Side-chain replacements in a nanobody against a CHAD domain-containing protein

Our target is a CHAD domain-containing protein from Geobacteraceae: MKQEDVLHSDVINYFSTEFTALEERLKSGRLEDYRERVLVSRKIAEAVHLLSPYVRSDPRARHLVRNAEALKKELLSVRALIARQLLQKDKQSLLQAILTRKKVRRSDDLAG

Our starting nanobody, numbered straight along the chain rather than by an antibody scheme, is: QLQLVESGGGLVQAGGSLRLSCTASGRTGNMGWFRQGPGKEREFVALIGGDGGSTYYADSVKGRFTISRDNAKNTLYLQMNSLKSEDTAVYYCAASRSYFTLNESYFYWGKGTRVTVSS

In silico complex, binder last:
């Protein structure tokens, strides 16, 4: 067994373990902060870069990279983040509009 | 607790084919097949990623066996062609909830299905 083959397997196993831990953090709700998600996504990109020499020859490396890219996309889901922010802003905008109507004219009830 | 139930094992002549199935009780990430022949340690046969696109095979079965999955049915398959006597073994379904772990100690296991290849 070549020394290069031993280091190769160690790299694959190391990132399998690291990505498994990140996956668990996401599933358990421990990666909800936007800034932290950005930092973790950068660490995933660095891990993918470090795996790239193995991708052509090792299906395990290809598997890890493929799912790491999916995890990164999930962390940086702009649609979900924007939808959550828009819902929060819509609630604030609705409340402000209701308060303005009370000031100027009769209060309409809070519509749904 | 993820539960795995294998089926499809049996007696088949050398050169023949057999299809194994494994149904999981819930959502799974990586899934695979392992086997244990008479007097041997359990060995890796094939693994498929949770997305169904990544597959890995032991050298001894490449070109003869095909792993696949149907995520809508939570079911894993192993199509075994050109069977040889050395393929005689108990075949175990294995699954993880993780899309990343390759460590067998984190896998859930079925009870196995016996495949006997007669010459």
């Amino acid at each position: 067994m070549k020394q290069e083959d031993v280091l190769h397997s160690d790299v694959i196993n190391y990132f399998s373990t690291e990505f498994t831990a990140l996956e668990e953090r996401l599933k358990s709700g421990r990666l909800e902060d936007y800034r932290e998600r950005v930092l973790v996504s950068r660490k995933i990109a660095e891990a993918v870069h470090l795996l790239s020499p193995y991708v052509r020859s090792d299906p395990r490396a290809r598997h890890l990279v493929r799912n790491a890219e999916a995890l990164k996309k999930e962390l940086l889901s702009v649609r979900a983040l924007i939808a959550r922010q828009l819902l929060q802003k819509d609630k604030q905008s609705l409340l402000q509009a209701i308060l303005t109507r009370k000031k100027v004219r009769r209060s309409d009830d809070l519509a749904g | 607790q993820l539960q795995l139930v294998e089926s499809g094992g049996g007696l088949v002549q050398a050169g023949g084919s057999l299809r194994l199935s494994c149904t999981a009780s819930g959502r799974t990430g990586n899934m695979g097949w392992f086997r244990q022949g008479p007097g041997k340690e359990r060995e890796f046969v094939a693994l498929i990623g949770g997305d169904g696109g990544s597959t890995y095979y032991a050298d001894s079965v490449k070109g003869r066996f095909t792993i696949s999955r149907d995520n809508a049915k939570n079911t894993l398959y192993l199509q075994m062609n050109s069977l040889k006597s050395e393929d005689t073994a108990v075949y175990y379904c294995a699954a993880s909830r993780s899309y990343f772990t390759l460590n067998e100690s984190y896998f859930y296991w079925g009870k196995g299905t016996r495949v006997t290849v007669s010459s």

Every structure and binding outcome here is computed rather than measured.

We begin with two replacements in the binder, G49H and F100M. Predicted binding strength for this variant is far lower than for the baseline, our best design so far, which for now is the starting nanobody. Gly49 only grazes the target's His63, but Phe100 lies against target residues Phe19, Thr20, Glu23, Asn67, Ala68 and Leu71. The variant cannot be placed reliably on the target. Flexible methionine may replace that flat ring poorly, or histidine may crowd the space that glycine leaves open.

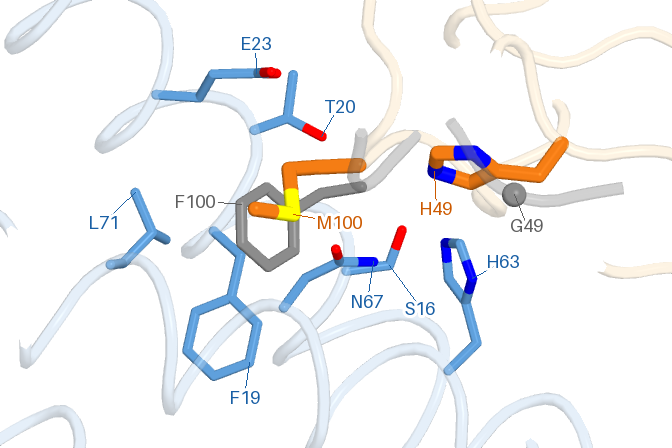
F100M and G49H, with old side chains in gray, new ones in orange, and target residues, including Phe19, His63 and Leu71, in blue. These views use one predicted model apiece and draw its polar contacts as dashes; only those that persist from model to model count as bonds in the text.

Here's what S54P with Y99S does to this binder: it lowers predicted affinity. In the baseline, Ser54 rests on the target's His63 and hydrogen bonds to it, while Tyr99 has backbone hydrogen bonds with Glu23 and His63. No dependable complex emerges for the variant. Proline removes a hydroxyl and constrains the loop, a plausible cost, though we cannot separate it from the change at 99.

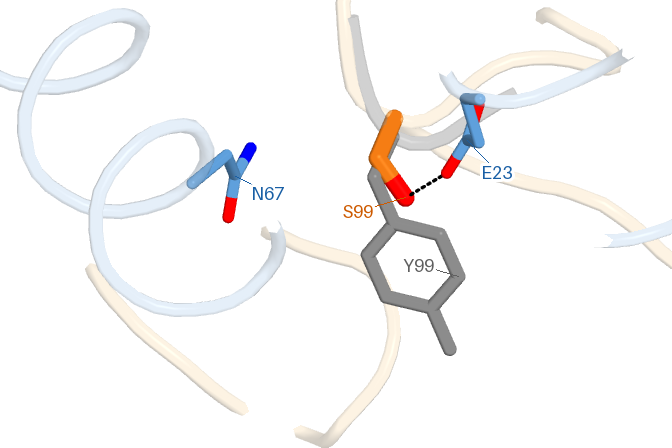
Y99S beside target residues Glu23 and Asn67.

For S54G with L102Y, the affinity prediction is a steep decline from the baseline. Glycine gives up the serine side chain that meets the target's His63, and tyrosine puts a larger ring where Leu102 fits against the target's Ser16 and Arg60. Either could matter, and the variant's position is too uncertain to tell us which.

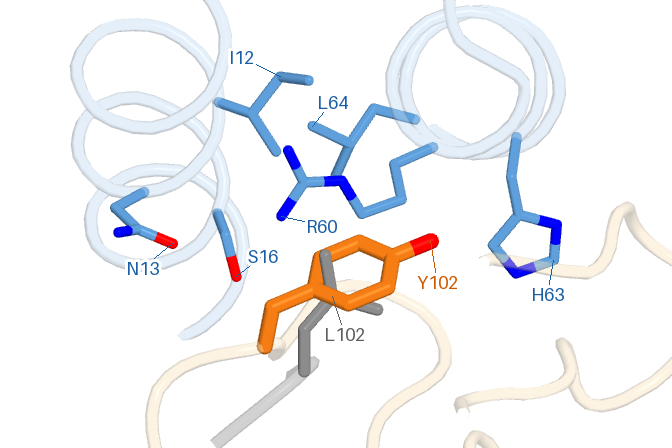
L102Y with target residues including Ile12, Ser16, Arg60 and Leu64.

The R97Q replacement reduces computed affinity for the target. Arg97 only brushes the target's Glu23 and Lys27, whereas Gln97 makes a backbone hydrogen bond with Lys27. So we gain a bond and still lose ground, which the contacts don't explain. Perhaps arginine's positive charge offers a longer-range attraction to Glu23.

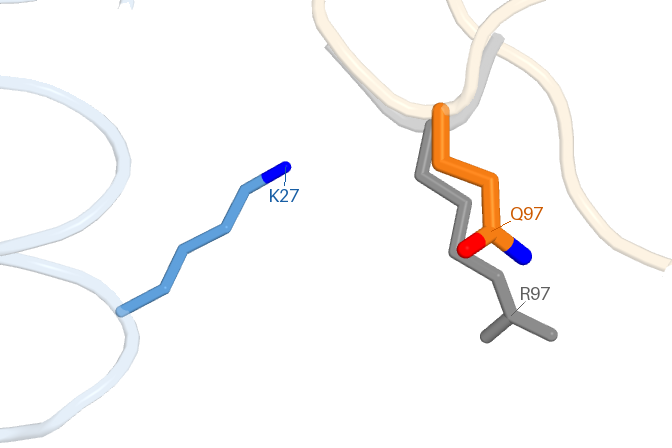
R97Q beside the target's Lys27.

Next is L102Q, whose modelled binding strength is far below the baseline's. Leu102 has a backbone hydrogen bond with the target's Ser16 and nestles against Ser16 and Arg60. With glutamine, the binder finds no convincing placement. The two side chains are broadly similar in size, so I read this as a preference for a nonpolar group. Remember that even arginine has a hydrocarbon stretch for leucine to lean on.

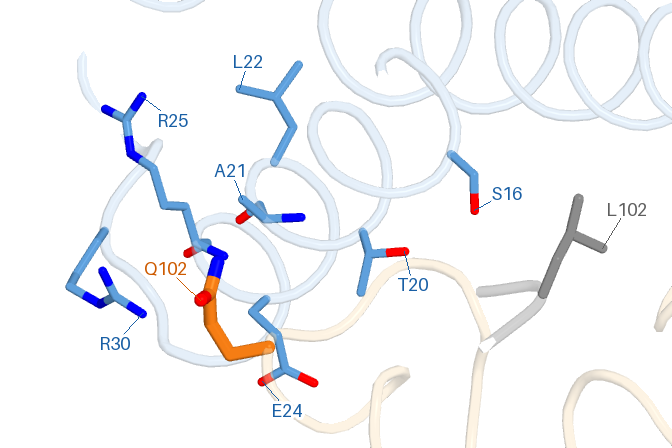
L102Q overlaid on the baseline's pose, with target residues including Ser16 and Thr20.

What do N30L and D51W do together? They sharply lower expected affinity. In the baseline, Asn30 hydrogen bonds to the target's His63, and Asp51 forms a salt bridge with its Arg66. We have no trustworthy new contacts, but leucine's side chain cannot hydrogen bond and tryptophan has no negative charge. Losing either polar pairing could account for the result, as could tryptophan's bulk.

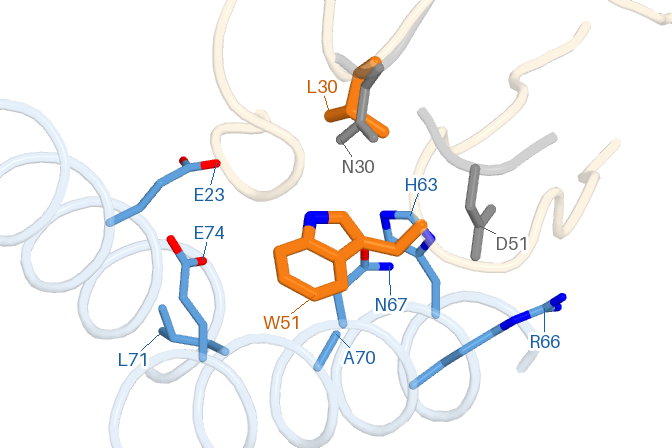
D51W and N30L overlaid on the baseline's pose, with target residues including His63, Arg66 and Asn67.

With Y56R, predicted affinity shows a large decline from the baseline. The binder's Tyr56 lies against the target's Pro59 and Arg60, and the arginine variant has no well-defined way of docking. Aromatic rings sit well against proline. Arginine probably sacrifices that fit while bringing a positive charge close to another one on Arg60.

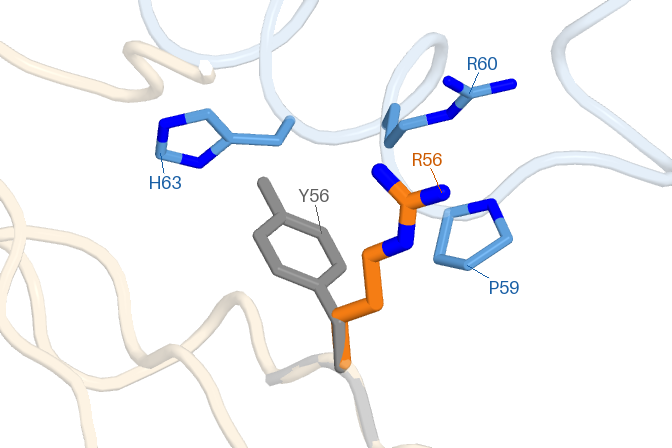
Y56R overlaid on the baseline's pose, with target residues Pro59, Arg60 and His63.

The pair Y56Q and T101S greatly reduces modelled affinity and leaves the complex unresolved. Again we remove the ring that covers the target's Pro59 and Arg60, this time without adding charge. Thr101 has a backbone hydrogen bond with the target's Thr20, which serine could in principle keep. I therefore suspect the missing ring, although this step doesn't isolate it.

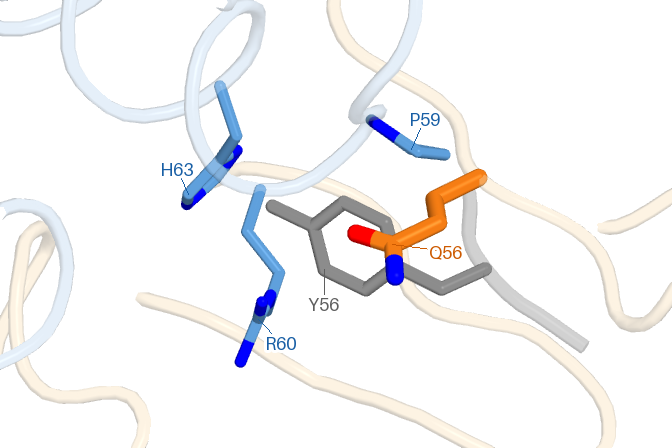
Y56Q beside target residues Pro59, Arg60 and His63.

Binding for the variant with G49I and S98Q is predicted to be much weaker than for the baseline. Gly49 sits at the fringe of the target's His63, and Ser98 hydrogen bonds to its Glu23. Both replacements put a larger residue in place of a small one. Crowding is a reasonable guess, but there is no reliable arrangement of the two proteins to check it against.

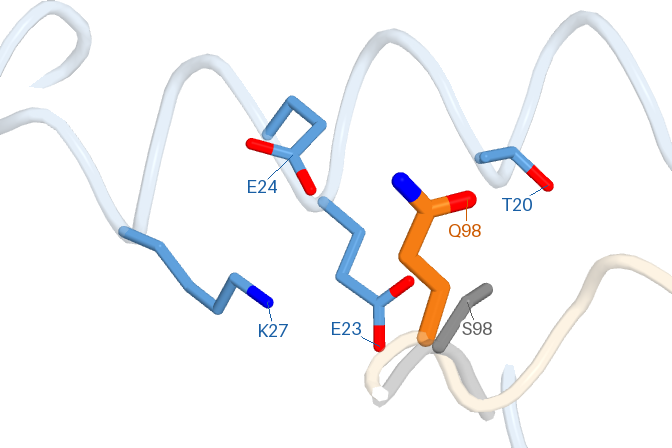
S98Q overlaid on the baseline's pose, with target residues Thr20, Glu23, Glu24 and Lys27.

Here's what S98N with F100T does: it lowers computed affinity a great deal, and the binder's placement becomes uncertain. Asparagine changes the reach of the side chain at 98, where serine bonds to the target's Glu23. Threonine, short and branched, seems unlikely to cover the helical surface that Phe100 spans, from the target's Phe19 across to Leu71. Both may contribute.

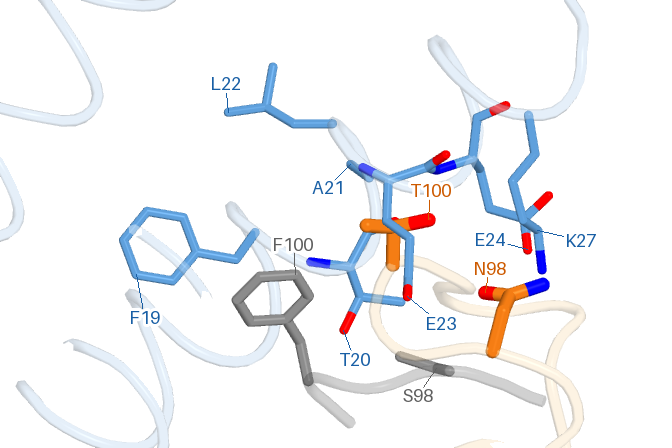
F100T and S98N overlaid on the baseline's pose, with target residues including Phe19, Thr20 and Glu23.

For Y56N with Y99F, the affinity forecast is a large drop from the baseline, with no credible bound structure. Phenylalanine removes only a hydroxyl from Tyr99, whose bonds with the target's Glu23 and His63 involve the backbone. Asparagine at 56 removes the whole ring facing the target's Pro59 and Arg60. Given the earlier steps, that looks the likelier cause.

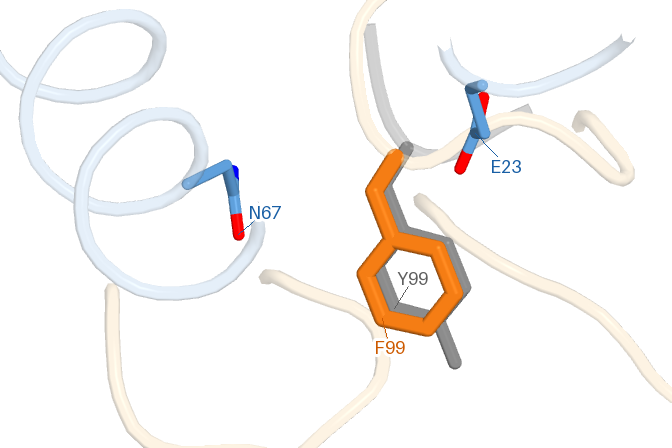
Y99F beside target residues Glu23 and Asn67.

The Y99N replacement enhances predicted affinity for the target. Asn99 keeps the backbone hydrogen bonds with the target's Glu23 and His63, so those don't need the ring. Around it, the binder's Leu47 now touches His63, Ser54 shifts its packing from His63 to Arg66, and Thr101 adds a hydrogen bond to the target's Thr20. The compact amide may let the neighboring residues settle more favorably. We carry Y99N forward in the new baseline.

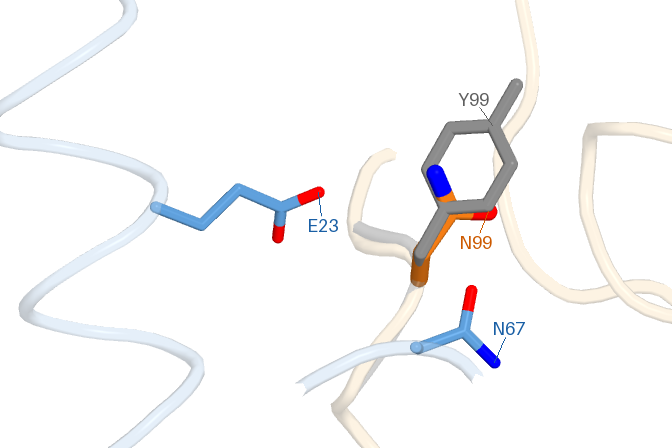
Y99N beside target residues Glu23 and Asn67.

Now we add S54G and F100H, and expected binding strength is far lower than for that baseline. Ser54 has been bonding to the target's His63 and leaning on Arg66, and glycine has no side chain to offer either. Histidine keeps a ring at 100, but a smaller, more polar one that may suit the target's Phe19, Ala68 and Leu71 less well. The docking is ambiguous, and we cannot divide the blame.

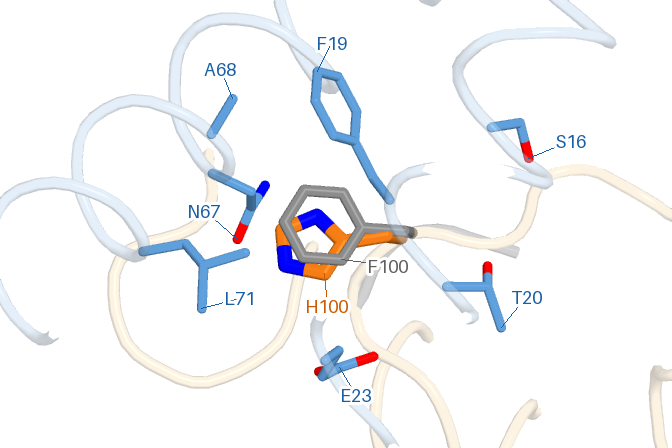
F100H overlaid on the baseline's pose, with target residues including Phe19, Ala68 and Leu71.

What about T101N with F107Y? Together they raise predicted affinity by a large margin. Asn101 keeps the backbone hydrogen bond with the target's Thr20 but loses threonine's additional bond to it. Position 107 has no persistent contact with the target before or after. The binder also loses the packing of Leu47 on His63 and of Ser54 on Arg66. These contacts don't explain the gain; an effect on the loop's own shape is possible. Both replacements join Y99N in the baseline.

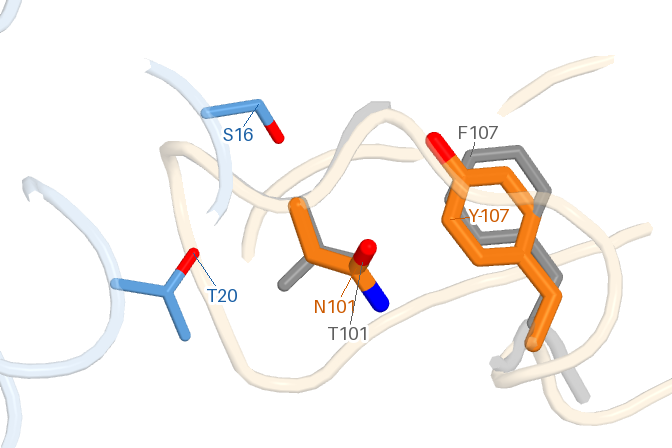
T101N and F107Y with target residues Ser16 and Thr20.

For S54W with S98K, computed affinity falls far below the baseline. At this point Ser54 both bonds to and rests on the target's His63, and Ser98 hydrogen bonds to its Thr20 and Glu23. You might expect lysine to pair with that glutamate, but the variant reaches no settled position. The serines probably work at close range, where a bulky ring or a long chain is hard to accommodate.

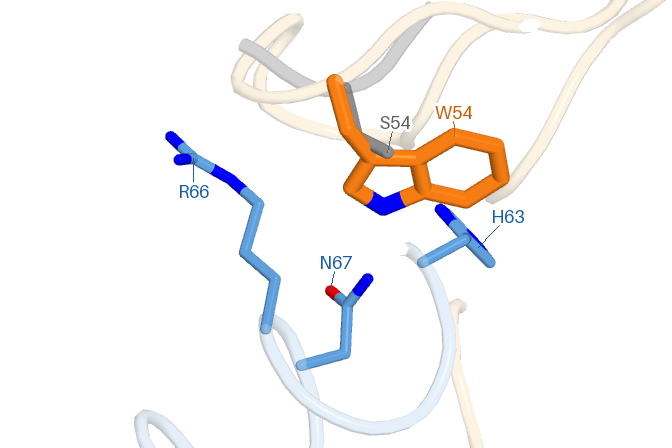
S54W overlaid on the baseline's pose, with target residues His63, Arg66 and Asn67.

The F100Q replacement strongly reduces modelled affinity. Here position 100 changes alone. In this baseline, phenylalanine reaches the target's Leu64 as well as its earlier partners, among them Phe19, Ala68 and Leu71. Glutamine yields no reliable complex. A polar amide is presumably a poor match for that largely nonpolar patch, which fits the paired steps involving methionine, threonine and histidine, each of which also gives up the benzene ring.

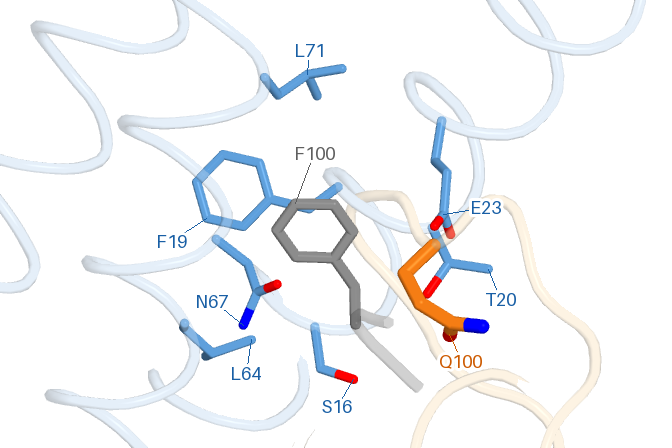
F100Q overlaid on the baseline's pose, with target residues including Phe19, Leu64 and Leu71.

Predicted binding strength for the variant with T55A and Y106R is higher than for the baseline. Neither position makes lasting contact with the target, before or after. Elsewhere, however, Leu47 returns to the target's His63, Ser54 again leans on Arg66, and Asn99 gains a backbone hydrogen bond with Asn67. The benefit appears to be indirect, perhaps through how the loops are held, and we cannot assign it to one replacement. Both go into the baseline.

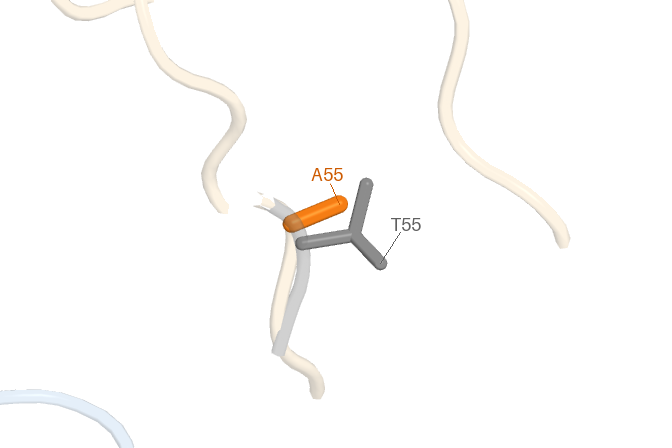
T55A, with no target residue close enough to be drawn.

Here's what R27L with F100W does to this binder: it lowers predicted affinity substantially. Neither arginine nor leucine at the binder's position 27 engages the target consistently. Trp100 keeps the backbone hydrogen bond with the target's Ser16 and touches the same residues as phenylalanine, while the binder's Leu47 loses its contact with His63. That hardly explains so large a drop. The bigger ring may fit less comfortably, or Arg27 may matter indirectly. We keep neither replacement.

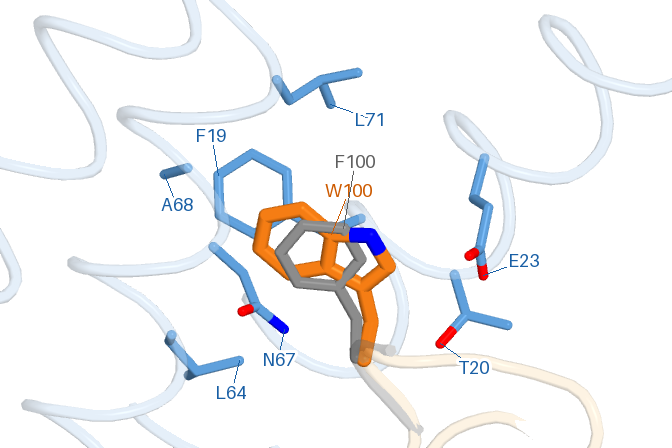
F100W with target residues including Phe19, Leu64, Ala68 and Leu71.

So our best design carries T55A, Y99N, T101N, Y106R and F107Y. It is predicted to bind far better than the starting nanobody, with a confidently modelled interface, and its sequence is: QLQLVESGGGLVQAGGSLRLSCTASGRTGNMGWFRQGPGKEREFVALIGGDGGSAYYADSVKGRFTISRDNAKNTLYLQMNSLKSEDTAVYYCAASRSNFNLNESRYYWGKGTRVTVSS

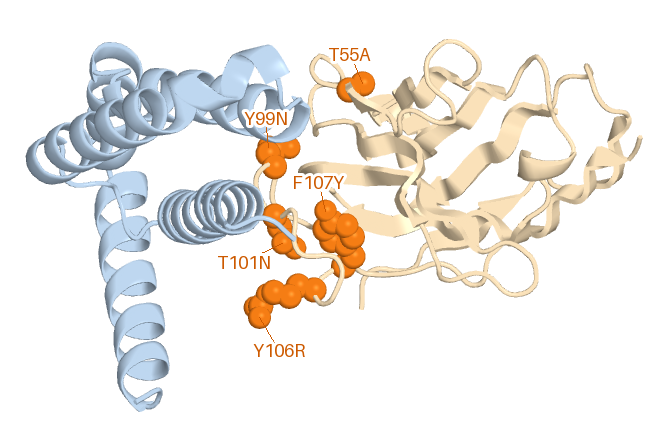
The whole final complex, with the target in pale blue, the binder in pale orange, and side chains that differ from the start as orange spheres.

What, then, does this target want from a binder? The predictions favor phenylalanine at binder position 100, set against the helical patch that includes the target's Phe19, Leu64, Ala68 and Leu71. They favor nonpolar leucine at 102, against Ser16, Arg60 and Leu64, and the tyrosine ring at 56, against Pro59, Arg60 and His63. Each of those preferences has support from a replacement made alone.

Around them, the predictions favor compact polar side chains. The binder's Asn30 and Ser54 bond to the target's His63, Asp51 pairs with Arg66, and Ser98 bonds to Thr20 and Glu23, although these binder positions change only in paired steps. Asparagine is preferred to tyrosine at 99, where it ends up engaging the target's Glu23, His63 and Asn67, and arginine is preferred to glutamine at 97.

The things to avoid, as far as the predictions go, are a polar side chain at 100 or 102, loss of the ring at 56, and probably extra bulk at 49, 51, 54, 98 or 100. They favor leaving those positions intact and varying the ones that bond through the backbone, like 99 and 101, or that lie outside the contact surface, like 55, 106 and 107.